Mutating a minibinder against a Propionibacterium universal stress protein

The starting design was a 76-residue minibinder lying along an exposed strand of its target, a nucleotide-binding universal stress protein of the UspA family from Propionibacterium. All structures and effects described here were predicted by computation, and none was checked by experiment.

Target sequence: MTYKRILVGVDGSEQATRAFHAACELAASQSASVHVVQVIDRDRLVRSPYGGGEEFYEHQVNRARENVAACLAEGRRLGIDVQGETISGSASLLLGRELPKEYEIDLIVLGSTGLSAVERLLLGSRSNYVLRNAPCDVLIVR

Starting binder sequence: PPPPDLDAPPVDGFELEDRGGQRLVFRFLGHRLSAESRAAVREVKRRFAAGELSLAEALAAFRRIAARERERLRRQ

Structure prediction before any mutation:
Amino acid sequence: MTYKRILVGVDGSEQATRAFHAACELAASQSASVHVVQVIDRDRLVRSPYGGGEEFYEHQVNRARENVAACLAEGRRLGIDVQGETISGSASLLLGRELPKEYEIDLIVLGSTGLSAVERLLLGSRSNYVLRNAPCDVLIVR
Amino acid sequence: PPPPDLDAPPVDGFELEDRGGQRLVFRFLGHRLSAESRAAVREVKRRFAAGELSLAEALAAFRRIAARERERLRRQ
């Protein structure tokens, strides 16, 4: 039993980078493809009390594209079948429901900023939503 | 983000730590594990931490444990 189509959510954090590398390790061992996504929430970024509105959103889009491009370059260097995109929307819904269904994903890999207890996990809301609602296996990397 | 589904079954994950101290959680649908399955999970965790299992092997072992637990619950 092997994975064939792996979805990785990235956001520029160290945890997301570790998640990406875990996905690459699995993909190399199983000849799986990896789909790398960074989700950007335009509404939250534009309305942020600390942001500069539309300019801040555009800056974050550019950063997201750079993050995805770096993952693609690394995945290709490792010989992995890797594709990627940036998408505007809800990270929880896109990563947990919509993209897995659209791309027939059989494993979702995410980084988590949350802390864990031994058998019950205290996760960030995004990772918790994905873990609870995804139609496939989920790997959370810390 | 959507609110949590308060009527959903409890969600459990299998937490691993590799030799480098990296922690990973693999999703396992919520239910209480039997004592046998808890022991099996601990052994997978130990072997992965010791470098005796690759990530792919550890996840395959967890999938087998999860499948056994689903079958046990179906019989209840």

The binder's second strand paired with the end of the target chain, with binder R23, V25 and R27 making backbone hydrogen bonds to target R142, I140 and V138, respectively. Between them, binder L24 and F26 rested on target L139 and its neighbours. The binder's second helix brought L55 and L59 against target L26, and R63 into a salt bridge with target D137. Nearer the binder's N-terminus, V11 lay against target L131 and R132, and E15 formed a salt bridge with target R142.

Mutations are named by binder position. Each mutant was made from, and compared with, the best design up to that point, called the parent sequence.

1. P10L reduced predicted binding. In the binder's long N-terminal loop, P10 had only grazed target R120, and leucine found no lasting contact. So small a loss did little to explain the result. The parent sequence was kept.

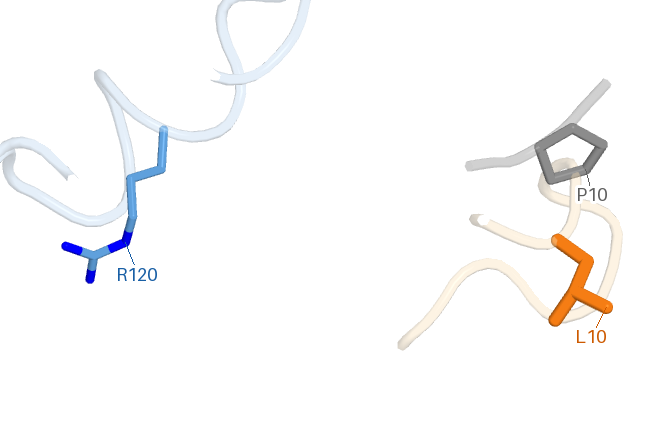
The P10L site beside target R120, with the old side chain in grey, the new one in orange and target residues in blue. Only one of the repeated predictions is pictured each time, with dashes for its possible hydrogen bonds; only those that persist from model to model count as bonds in the text.

2. With G20D, the modelled interface deteriorated, and the mutation was dropped. Binder G20, in the loop between the two strands, had no steady contact with the target, and the mutant could not be placed with confidence. Glycine allows backbone angles that other residues adopt poorly, so aspartate may have strained the turn.

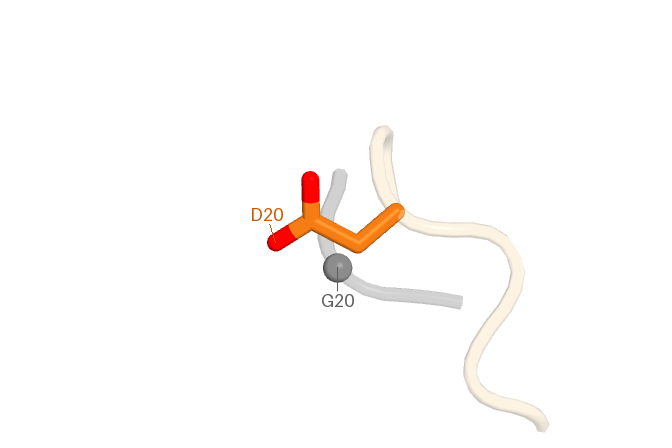
The G20D site, with no target residue near enough to draw.

3. V11A reduced predicted binding and was not retained. From the binder's N-terminal loop, valine had reached target L131 and R132, whereas alanine held on to neither. A lone methyl group was probably too short to cover the leucine and the nonpolar stem of the arginine.

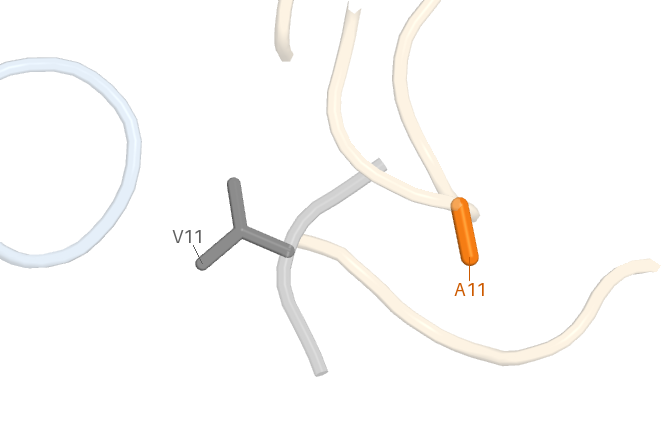
The V11A site, with the old binder laid onto the new pose and no target residue close enough to show.

4. P10K left predicted binding essentially unchanged, so the parent sequence stayed. The binder shifted on the target, and lysine, like leucine before it, gave up proline's faint touch on target R120. Since both mutants removed the proline and that contact, neither loss alone could account for the cost of P10L.

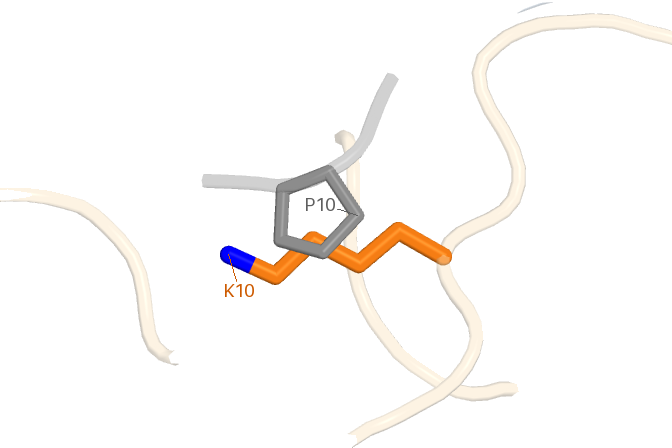
The P10K site, with the old binder superposed on the new pose and no target residue within drawing range.

5. L24M improved predicted binding and became the parent sequence. On the binder's second strand, methionine lay against target L139 and V141, just as leucine had. Its unbranched, flexible side chain may have fitted this hydrophobic patch more closely. The gain came even though binder E15 lost its salt bridge with target R142.

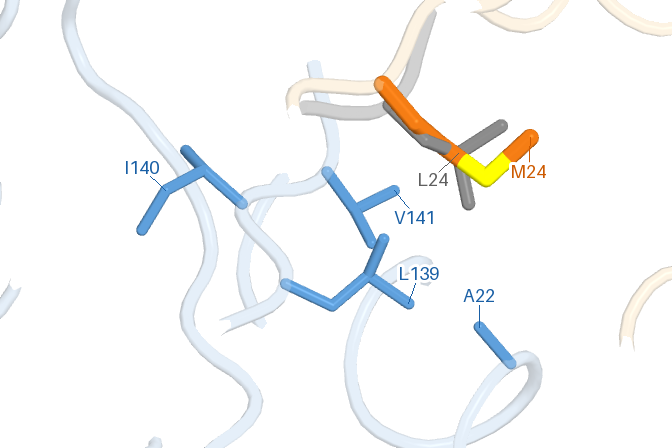
L24M among target A22, L139, I140 and V141.

6. F26N sharply reduced predicted binding and was discarded. In the middle of the binder's pairing strand, phenylalanine had covered target D137 and L139, while asparagine only brushed target D137 and V138. The pose moved, binder V11 and M24 came away from target L131 and V141 respectively, and binder R27 lost its hydrogen bond to the target C136 backbone. The large nonpolar ring appeared to seat the whole strand in a way that a small polar amide could not.

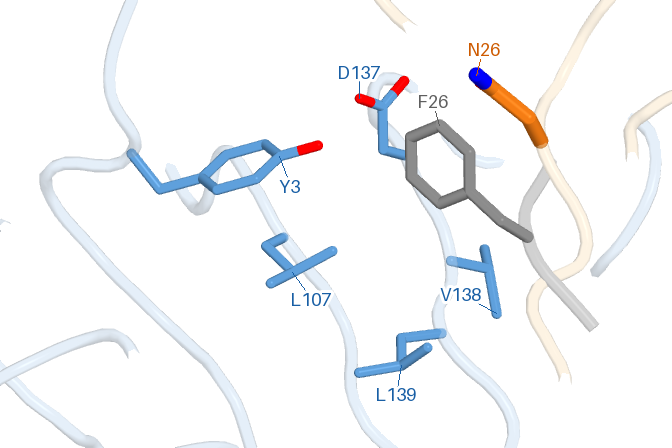
F26N with target Y3, L107, D137, V138 and L139.

7. The modelled interface deteriorated with R63Y, leaving the parent sequence in place. From the binder's second helix, arginine had lain against target M1 and Y3 and formed a salt bridge with target D137. Tyrosine still touched target M1 and D137 but had no positive charge to offer, which was a likely source of the cost. Binder P2, V11 and L59 also lost their respective contacts with target Y129, L131 and Y3.

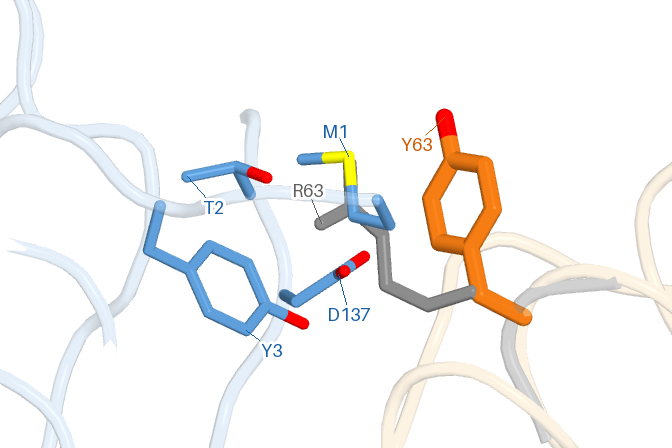
R63Y beside target M1, T2, Y3 and D137.

8. E15Y reduced predicted binding and was set aside. In this parent sequence, E15 on the binder's first strand merely skimmed target R120, and tyrosine made no stable contact. Binder P2 separated from target Y129, and binder V11 from target L131. An acid may have suited the nearby target arginines even without a salt bridge.

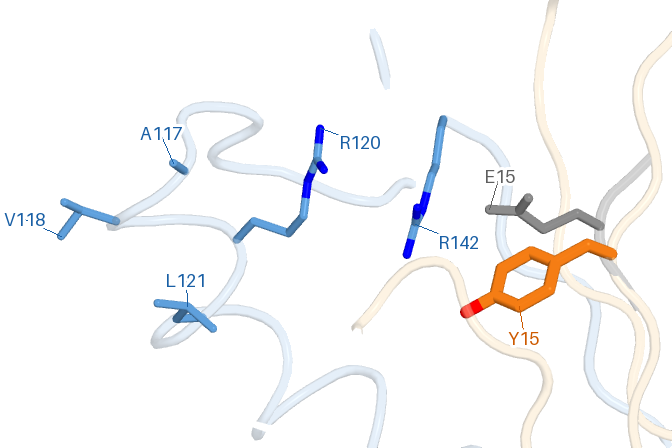
E15Y with target A117, V118, R120, L121 and R142.

9. For L55I, predicted binding was reduced, and leucine was kept. On the binder's second helix, L55 had rested on target L26, while isoleucine touched both that residue and target E25. Binder L29 gained a backbone hydrogen bond to target D137, and binder P2 left target Y129. These contacts gave no clear explanation, although isoleucine branches close to the backbone and generally suits a helix less well than leucine.

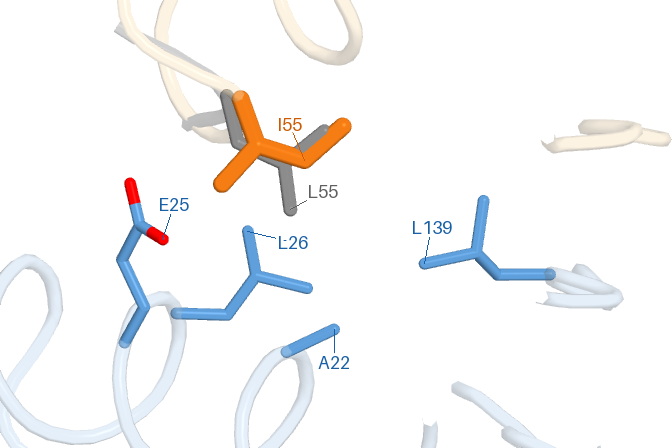
L55I facing target A22, E25, L26 and L139.

10. D5N/L55I greatly reduced predicted binding, and neither mutation was retained. Isoleucine again met target E25 and L26, while N5 in the binder's N-terminal loop lost the aspartate's marginal contact with target N128. Binder P2 and V11 also let go of target Y129 and L131, respectively. The pair fared worse than L55I alone, suggesting that D5N added a cost in this background, perhaps by unsettling the loop.

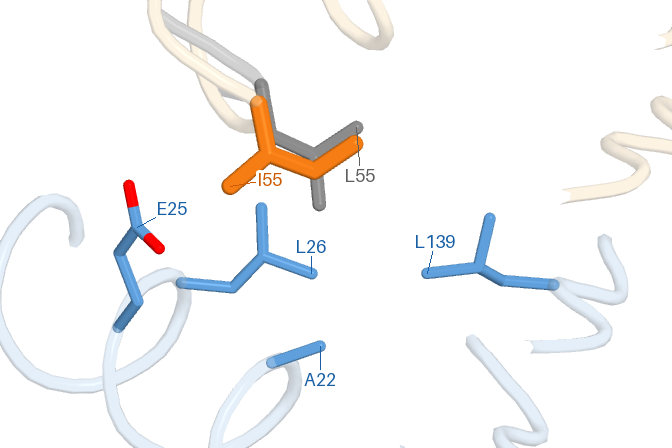
L55I in the double mutant, with target A22, E25, L26 and L139.

11. With Q22R, the modelled interface improved, and this mutant became the parent sequence. On the binder's second strand, glutamine had hydrogen-bonded to target R18 and the target R142 backbone and had touched target V141. Arginine exchanged these contacts for a salt bridge with E25 on the target helix. Binder L55 also gained contact with that glutamate, while binder P2 lost target Y129. The long, positive side chain seemed well matched to the helix's acidic residue.

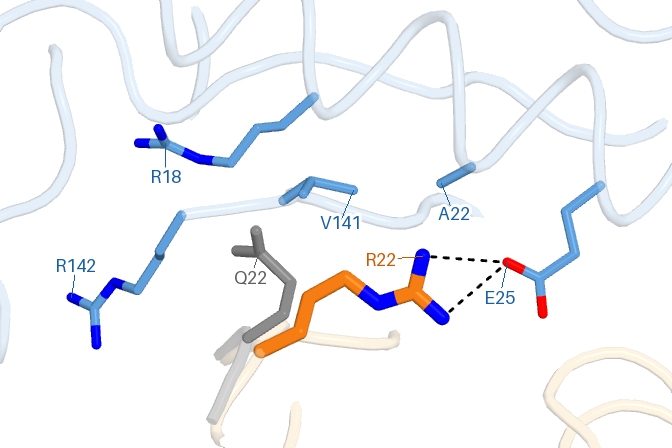
Q22R with target R18, A22, E25, V141 and R142.

12. D12E/R22Y made the modelled interface deteriorate severely and was dropped. Binder D12, in the N-terminal loop, had formed a salt bridge with target R132, which the longer glutamate did not maintain. Tyrosine at binder position 22 lay on target V141 instead of pairing with target E25. The pose shifted, and binder F26 came off target L139, although binder V11 gained contact with target R132. The lost charge pairs were a plausible cause, but the blame could not be divided between the mutations.

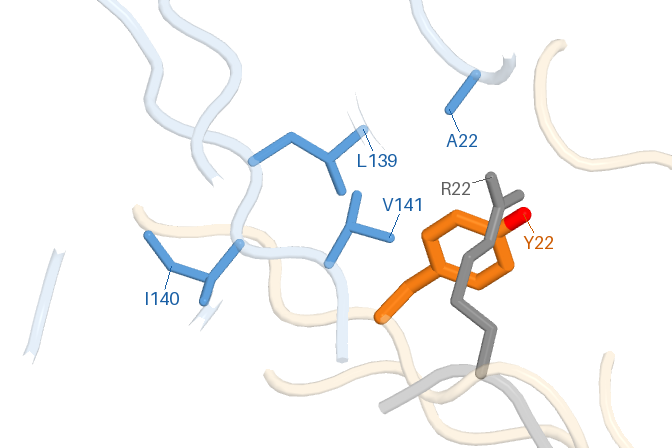
R22Y near target A22, L139, I140 and V141, with the old binder laid onto the new pose.

13. After G13V, predicted binding was about the same, and the parent sequence stood. Glycine in the binder's N-terminal loop had made no steady contact, while valine reached target L131. The new hydrophobic contact may have been too peripheral to matter, or offset by the loss of glycine's flexibility.

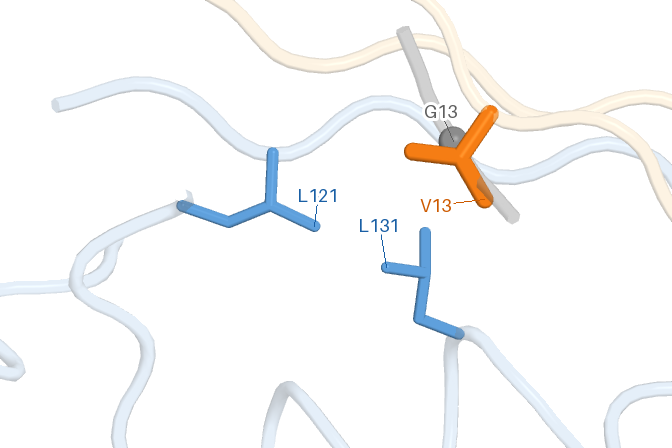
G13V near target L121 and L131.

14. F28M improved predicted binding and was carried into the parent sequence. In the loop just after the binder's second strand, phenylalanine had scarcely reached target D137, whereas methionine settled against it. A flexible chain may have been easier to accommodate there than a rigid ring.

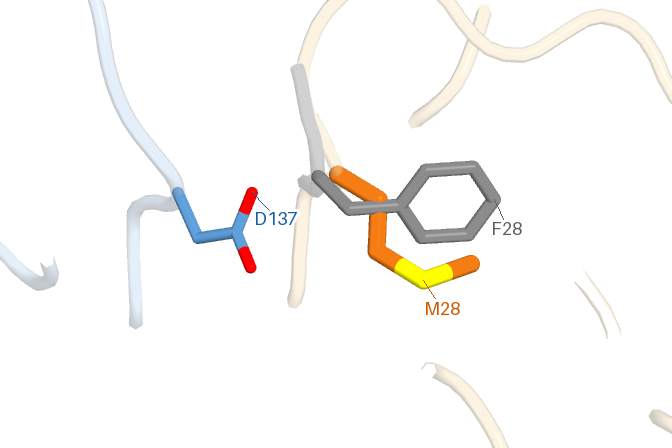
F28M next to target D137.

15. The modelled interface improved with V25H/H31P, and both mutations entered the parent sequence. On the binder's pairing strand, H25 preserved valine's backbone hydrogen bonding with target I140 and added side-chain contact with target L131. Binder position 31, in a loop, had no steady target contact as either histidine or proline, and binder M28 lost its contact with target D137. The histidine ring may have extended the packing, or proline may have stiffened the loop, but neither mutation was tried alone.

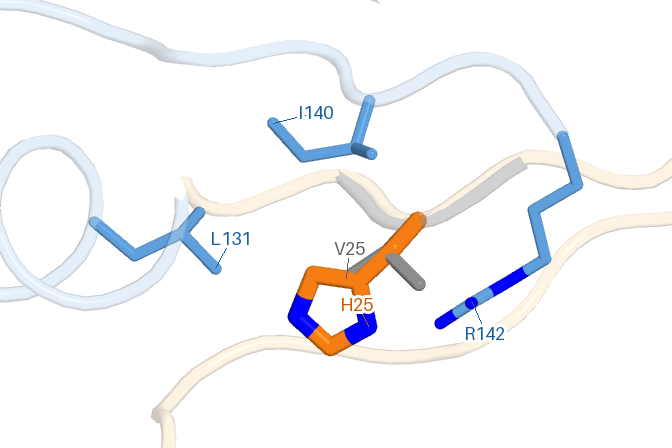
V25H with target L131, I140 and R142.

16. E15V/F26V reduced predicted binding and was not kept. Binder E15 had by then regained its salt bridge with target R142, and valine removed it. At binder position 26, the ring's packing on target D137 and L139 gave way to glancing contacts with target V138 and L139. Binder M28 returned to target D137. Both mutations sat at positions that had proved sensitive earlier, so either could have contributed.

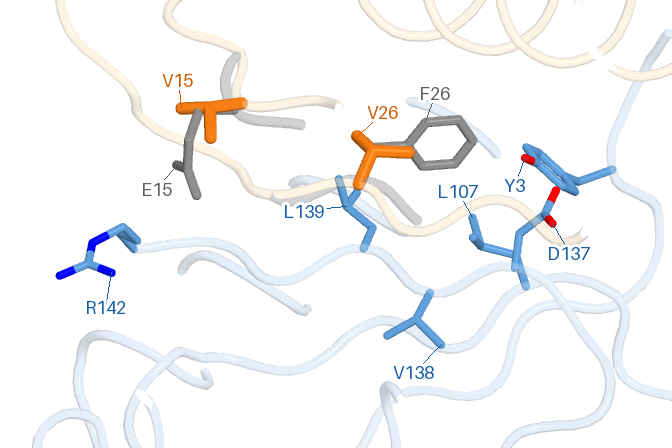
F26V and E15V with target Y3, L107, D137, V138, L139 and R142.

17. A8E left predicted binding effectively unchanged, and alanine stayed. From the binder's N-terminal loop, A8 had lightly touched target N128 and R132. Glutamate made no lasting contact with either, showing that an acid placed near an arginine need not form a salt bridge.

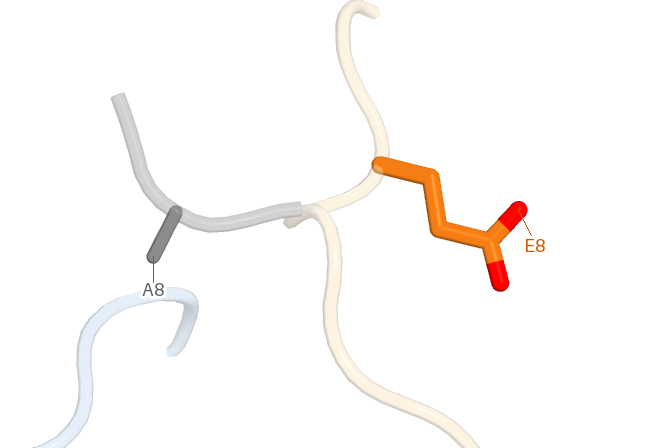
The A8E site, with the old binder overlaid on the new pose and no target residue near enough to appear.

18. With A8Q, predicted binding was also about the same, so the parent sequence was retained. Glutamine kept only a faint contact with target R132. The similar results for a small, an acidic and a neutral polar side chain suggested that binder position 8 contributed little.

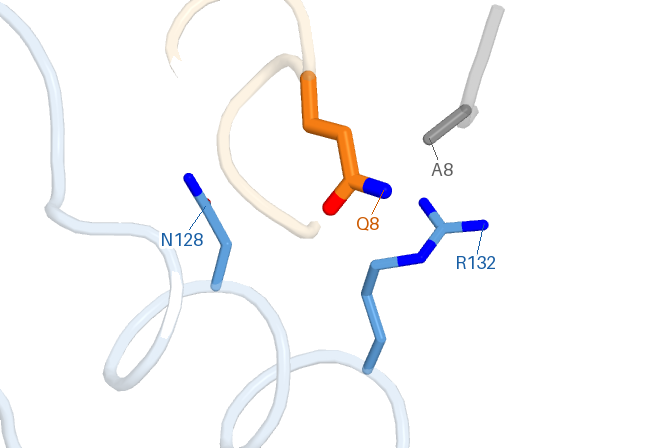
A8Q near target N128 and R132.

19. E15D produced no clear change in predicted binding and was not adopted. The shorter acid on the binder's first strand only grazed target R142, where glutamate had formed a salt bridge, and binder P2 regained contact with target Y129. Taken with the tyrosine and valine mutants, this suggested that negative charge here mattered more than the exact pairing.

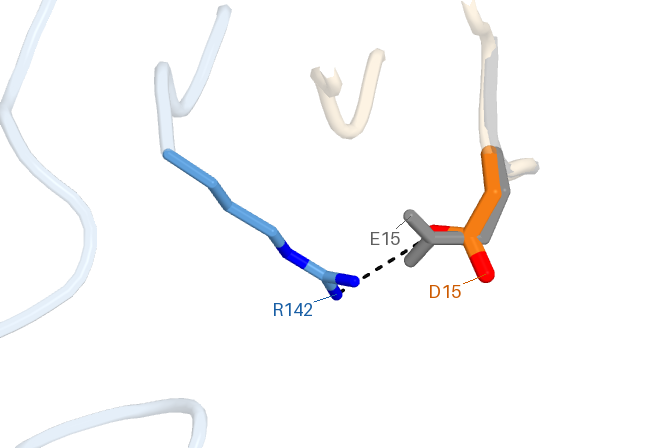
E15D beside target R142.

The best design overall was mutant 15, which carried Q22R/L24M/V25H/F28M/H31P relative to the start. Its predicted binding was greatly improved over that of the starting design, and its interface was modelled with confidence.

Final binder sequence: PPPPDLDAPPVDGFELEDRGGRRMHFRMLGPRLSAESRAAVREVKRRFAAGELSLAEALAAFRRIAARERERLRRQ

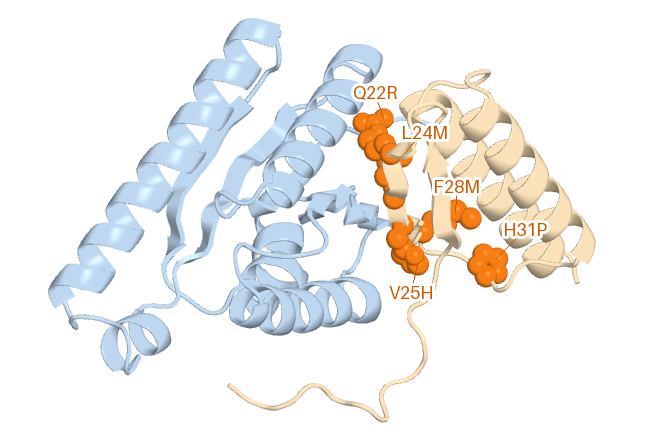
The whole final complex, with the target in pale blue, the binder in pale orange and the side chains that differ from the start as orange spheres.

The predictions favoured a binder that paired its backbone with target V138, I140 and R142 and covered the hydrophobic surface alongside. That called for a large nonpolar residue at binder position 26, where phenylalanine lay over target L139, and for methionine rather than leucine at binder position 24. Binder L55 and L59 covered target L26, with leucine preferred to isoleucine at 55. Binder R27 was never varied, but its hydrogen bonds to the backbone of target L131, A134 and C136 were present in both the starting and final designs.

Around this core, the predictions favoured complementary charges: binder R22 for target E25, binder R63 for target D137, and either acid at binder position 15 near target R142. Methionine was preferred at binder position 28, while H25 and P31 were supported only as a pair. The changes to avoid were shrinking binder F26 or V11, replacing those charged residues with tyrosine, and putting aspartate in place of binder G20. The binder's N-terminal loop tolerated some mutations, but none tried there improved predicted binding.